# A minibinder on the helical face of FliT

The binder covered a long, mostly helical surface of the flagellar protein FliT from Saccharospirillaceae. Leucines, alanines and a tyrosine made much of this face greasy, with polar side chains along it and charged ones toward one end. The 63-residue minibinder lay against it with one long helix.

Target sequence: MKASDRLQIEYDLMTELTACEEQALDAIGRADWVALAGLATELDRIAGNINQAMAKGFHSPDVASKLQRLLELYQKALLQAQGANEALKQQEKDLLQQRSDIATQAPPKDSSSET

Starting binder: MLEVKHPDHGGDGDDDEEIELIKKLYEMQEAAEAAISWVIKWLRRALKRYAGGKGGSGHGRKK

All structures and binding changes described here were computed, and none was measured. Each mutant was compared with the parent, meaning the best design up to that point.

## Along the binder's long helix

R49K yielded a binder predicted to be equivalent to the parent. Near the helix's C-terminal end, binder Arg49 had only grazed target Asn51 and Met54. Lysine settled against Met54, and binder Tyr50 gained a backbone hydrogen bond to target His59. Trading one long, positive side chain for another apparently mattered little, and arginine stayed.

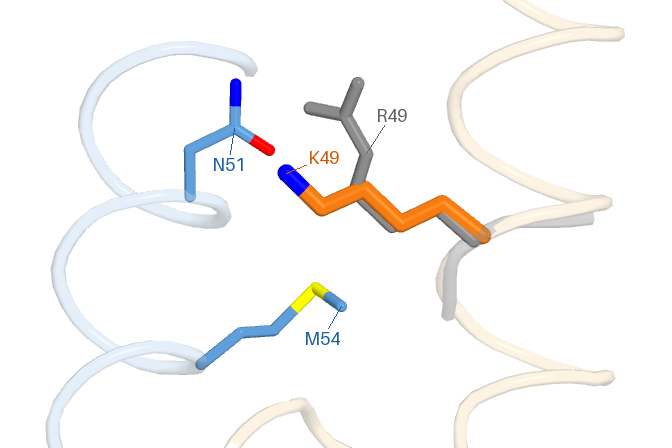
R49K beside target Asn51 and Met54, with the old side chain in gray, the new one in orange and target residues in blue. Dashes in these pictures mark polar contacts in a single prediction; only those that persist from model to model count as bonds in the text.

In the E33I mutant, predicted recognition of the target was better. At mid-helix, binder Glu33 had rested on target Leu78 and Gln82 and hydrogen-bonded to the latter. Isoleucine gave up that bond and lay against Ala81, Gln82 and Asn85. Nearby, binder Gln29 gained a hydrogen bond to Asn85, while binder Tyr26 shifted toward that residue and away from target Glu92. A branched hydrocarbon probably suited this partly covered site better than a carboxylate, which is costly to strip of water. This mutant became the parent.

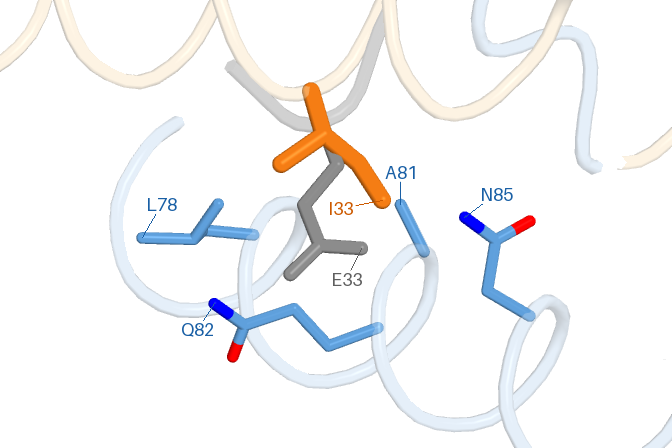
E33I with target Leu78, Ala81, Gln82 and Asn85.

Against the target, I33Q with Y50F made for a worse binder in the prediction. Binder Gln33 hydrogen-bonded to the backbone of target Ala81 and touched Leu78, but left Asn85. Binder Phe50, lacking tyrosine's hydroxyl, lost the hydrogen bond to the target Ser60 backbone and moved from the His59 loop toward Leu67. Either replacement could have been responsible, and neither was kept.

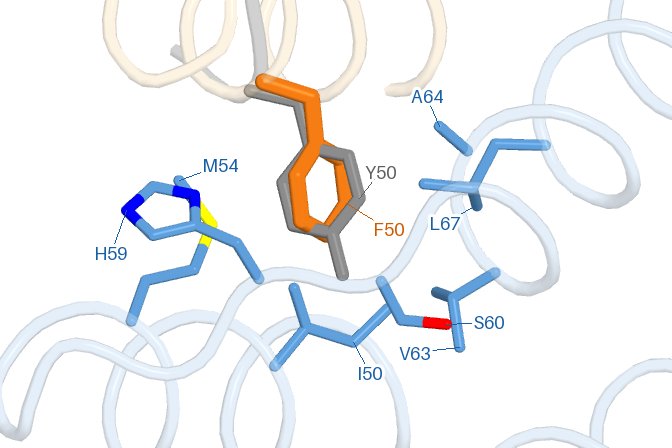
Y50F with target Ile50, Met54, His59, Ser60, Val63, Ala64 and Leu67.

For predicted binding, V39E was neutral. Binder Val39 had sat against target Ala40 and Tyr74. Glutamate retained both and reached target Leu43, but brought its charge close to target Asp44. The added packing may have offset the repulsion. The parent kept valine.

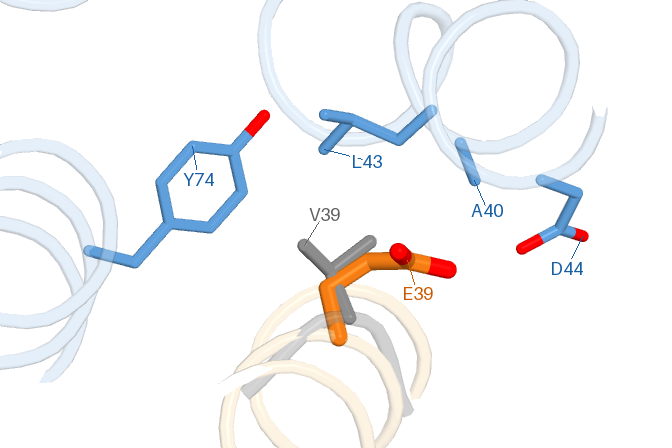
V39E among target Ala40, Leu43, Asp44 and Tyr74.

For M28E, computed binding was steady. Methionine and glutamate at binder position 28 both merely brushed target Val34. This position lay at the margin of the interface, which probably explained why a new charge went unnoticed. The replacement was not carried forward.

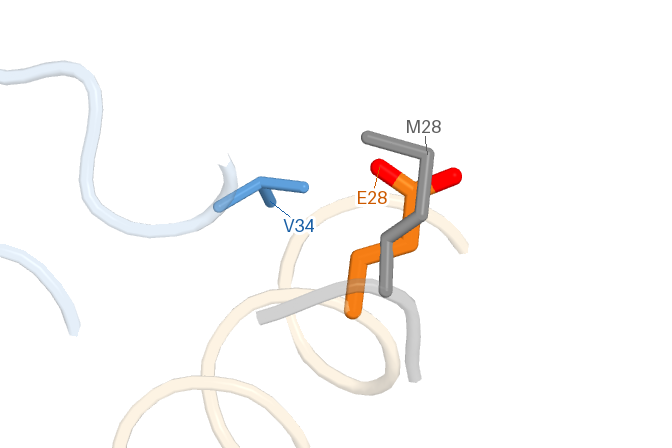
M28E next to target Val34.

## Around target Leu71 and Tyr74

As a result of I33L with I40F, predicted affinity decreased sharply. Binder Leu33 touched target Leu78, Ala81 and Gln82 but, unlike isoleucine, missed Asn85. Binder Phe40 kept the partners of Ile40, namely target Leu71, Tyr74, Gln75 and Leu78. Farther along, however, binder Arg44 lost target Leu71, and binder Leu47 lost both Leu67 and Leu71. The bulky ring may have propped the helix away from this patch, although its effect could not be separated from that of I33L. Both were dropped.

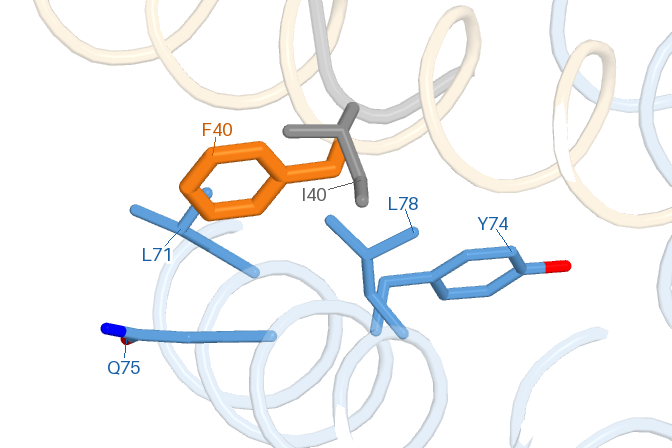
I40F against target Leu71, Tyr74, Gln75 and Leu78.

E18D with I40L yielded a looser predicted binder. Near the start of the binder helix, the shorter Asp18 no longer reached target Leu95. Binder Leu40 stayed on target Leu71, Tyr74 and Gln75 but lost Leu78. Leucine is as greasy as isoleucine but branches farther from the backbone, so any cost at position 40 was probably one of shape. With packing lost at both sites, the cause remained open, and the parent stood.

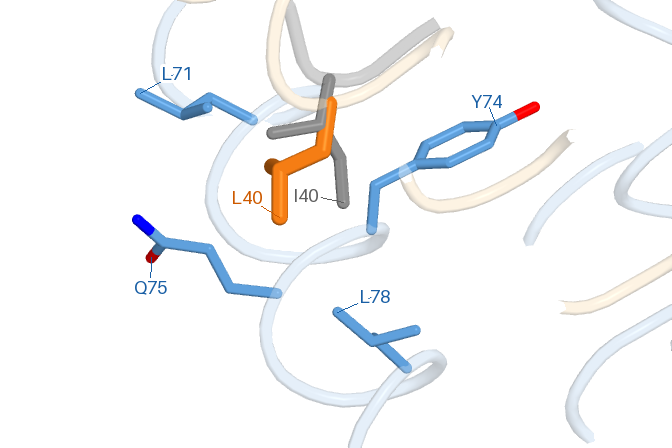
I40L with target Leu71, Tyr74, Gln75 and Leu78.

In the mutant carrying I40K and L47R, modelled recognition was poorer. Binder Lys40 held on to target Gln75 and Leu78 but left Leu71 and Tyr74. Binder Arg47 hydrogen-bonded to target Gln68 and still touched Leu71, but lost Leu67. Placing positive charges over this hydrophobic strip plausibly cost more than the new bond returned. The pair was set aside.

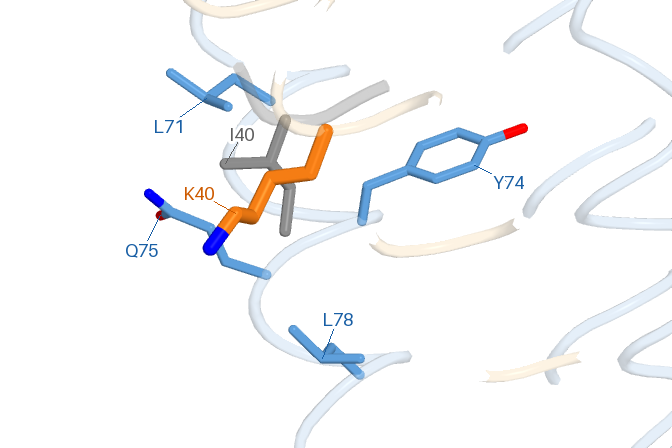
I40K near target Leu71, Tyr74, Gln75 and Leu78.

A35K with L43M made for a binder of unchanged predicted strength. Binder Lys35 kept alanine's contact with target Ala37 and extended to Ala40. Binder Met43 covered target Leu70 and Leu71 just as leucine had. A flexible hydrophobic side chain seemed an adequate substitute there, but the pair offered no advantage and was not kept.

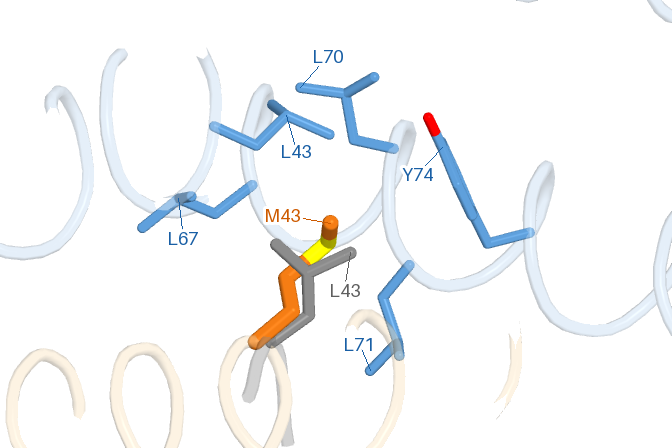
Binder L43M with target Leu43, Leu67, Leu70, Leu71 and Tyr74.

## Target Asn85 and the opposite flank

For predicted binding, Q29N with W42M was beneficial. Binder Asn29 preserved glutamine's hydrogen bond to target Asn85 and also nestled against that residue, while binder Tyr26 gained a backbone hydrogen bond to it. On the other flank, binder Trp42 had leaned on target Ala47, whereas methionine lay against target Leu43 and Asp44. The shorter amide may have allowed a closer fit, and the flexible methionine may have followed the surface better than a rigid ring. Neither was tested alone, and both entered the new parent.

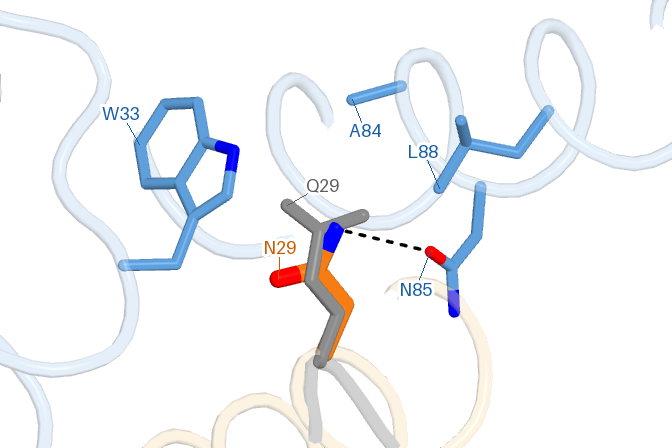
Q29N with target Trp33, Ala84, Asn85 and Leu88.

For N29D with A32G, computed binding was lower. Binder Asp29 lost the hydrogen bond to target Asn85 and barely reached that residue, and binder Tyr26 also let go of it. Binder Gly32 lacked the methyl group that had rested on target Trp33 and Val34. Tyr26 regained its hydrogen bond to target Glu92, and binder Glu30 formed a salt bridge with target Lys89, but these evidently did not compensate. Aspartate lacks asparagine's side-chain hydrogen-bond donor and glycine tends to destabilize helices, so both were plausible causes. The parent was retained.

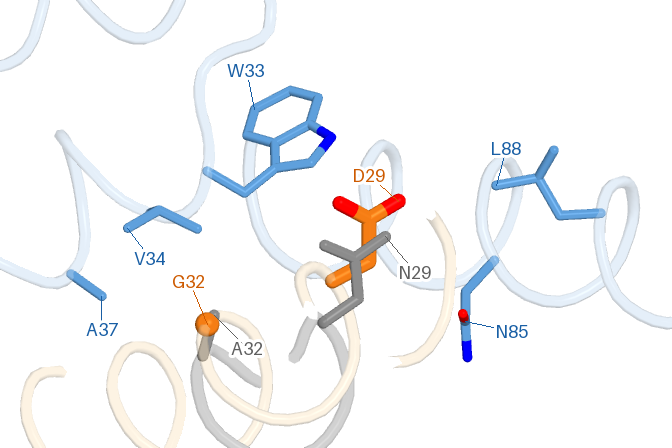
N29D and A32G with target Trp33, Val34, Ala37, Asn85 and Leu88.

## The ends and edges of the interface

With D15W and Y50Q together, predicted affinity held. At the N-terminal end of the interface, binder Asp15 had scarcely met target Arg99, while tryptophan spread over Leu95, Gln98, Arg99 and Ile102. At the other end, binder Gln50 kept target Met54 and Ala64 but lost Ile50, His59 and Ser60. A gain may have cancelled a loss, or both ends may have mattered little. Neither replacement was adopted.

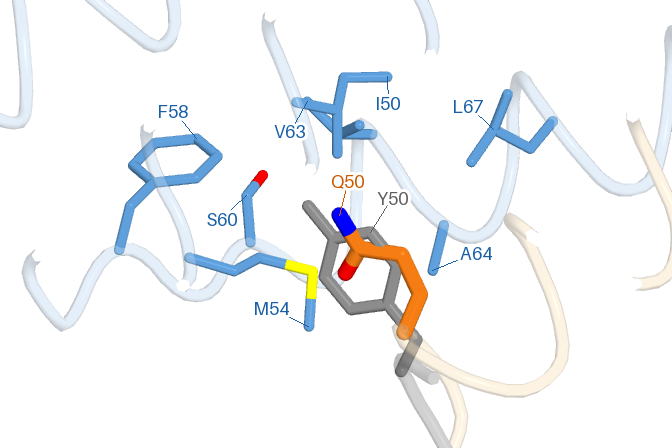
Y50Q with target Ile50, Met54, Phe58, Ser60, Val63, Ala64 and Leu67.

A46L, applied to this parent, yielded a binder predicted to be its equal. Binder Ala46 had only just reached target Leu67, and leucine filled out toward Ala47, Ile50 and Leu67. There was evidently room for a larger hydrophobic group, but the contacts did not explain why filling it brought no gain. Alanine remained.

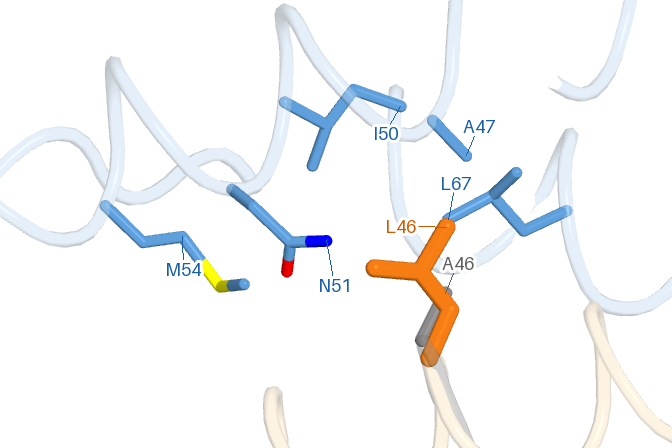
A46L among target Ala47, Ile50, Asn51, Met54 and Leu67.

In the mutant with E3R and D16E, predicted recognition was intact. Binder position 3, in the N-terminal loop, made no lasting target contact with either charge. Binder Glu16 preserved the salt bridge that aspartate had made with target Arg99, suggesting that this pairing tolerated either length of acid. The parent was left as it was.

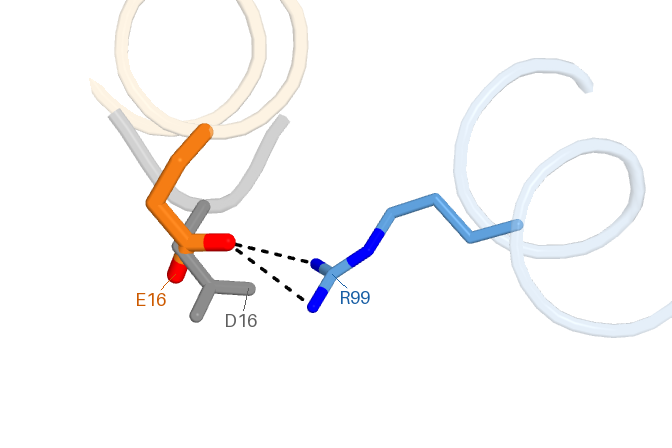
D16E beside target Arg99.

Against the target, I19A with M42Y made for a worse predicted binder. Binder Ala19 still touched target Leu95 and Leu96, though with much less hydrocarbon to offer. Binder Tyr42 hydrogen-bonded to target Asp44 and reached Ala47, but left target Leu43. Binder Tyr26 and Asn29 also stopped packing against target Asn85. Thinner coverage of the leucines or the return of a ring at position 42 could each have contributed, and the pair was discarded.

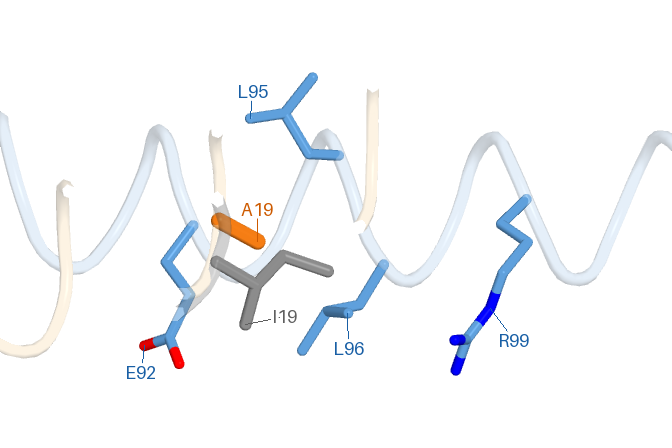
I19A with target Glu92, Leu95, Leu96 and Arg99.

For modelled binding, L43F with A46L was neutral. Binder Phe43 kept target Leu70 and Leu71 and added target Leu43, while binder Leu46 again met target Ala47, Ile50 and Leu67. Since A46L alone had been neutral, the ring at position 43 appeared to be tolerated without helping. Neither was retained.

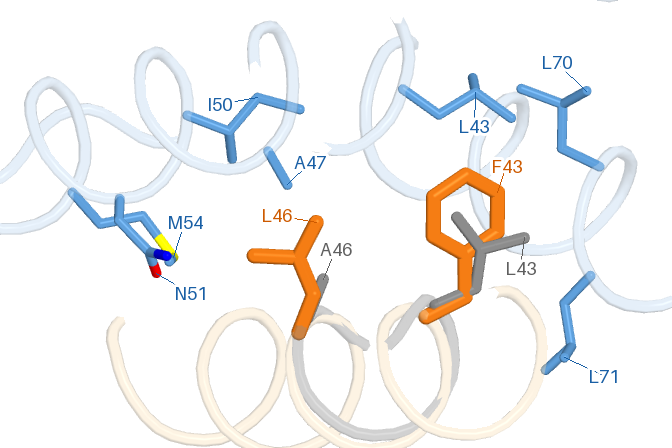
Binder L43F and A46L with target Leu43, Ala47, Ile50, Asn51, Met54, Leu70 and Leu71.

## What FliT wants from a binder

The best design carried Q29N, E33I and W42M. It was predicted to bind far better than the starting binder, with a confidently modelled interface.

Final binder: MLEVKHPDHGGDGDDDEEIELIKKLYEMNEAAIAAISWVIKMLRRALKRYAGGKGGSGHGRKK

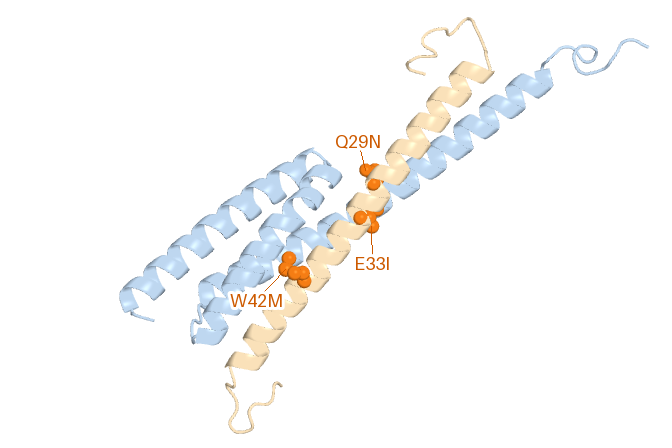
The whole final complex, with the target in pale blue, the binder in pale orange and side chains that differ from the start as orange spheres.

The predictions favored a long helix with a hydrophobic center. Binder Ile33, Ile36, Ile40, Leu43 and Leu47 covered the target from Leu67 to Asn85, and isoleucine in place of glutamate at position 33 was the only gain traced to a single replacement. Around this core, the favored design had a short, neutral amide at binder position 29 bonding to target Asn85, alanine at 32 against target Trp33 and Val34, and flexible methionine at 42. Toward the ends, binder Ile19, Ile22 and Tyr26 covered target Leu88, Leu95 and Leu96, an acid at 16 paired with target Arg99, and Tyr50 lay by target Met54 and His59.

The predictions argued for caution with bulk, altered branching or charge at binder position 40, charge at 47, and changes at 29 or 33 that loosened the hold on target Asn85. Glycine at 32 and alanine at 19 were also suspect, although all these warnings came from paired replacements. Binder position 43 accepted several hydrophobic shapes, and positions 3, 28, 35, 39, 46 and 49 tolerated the replacements tried. Extra contacts alone did not ensure better predicted binding, and both gains came with a closer fit around target Asn85.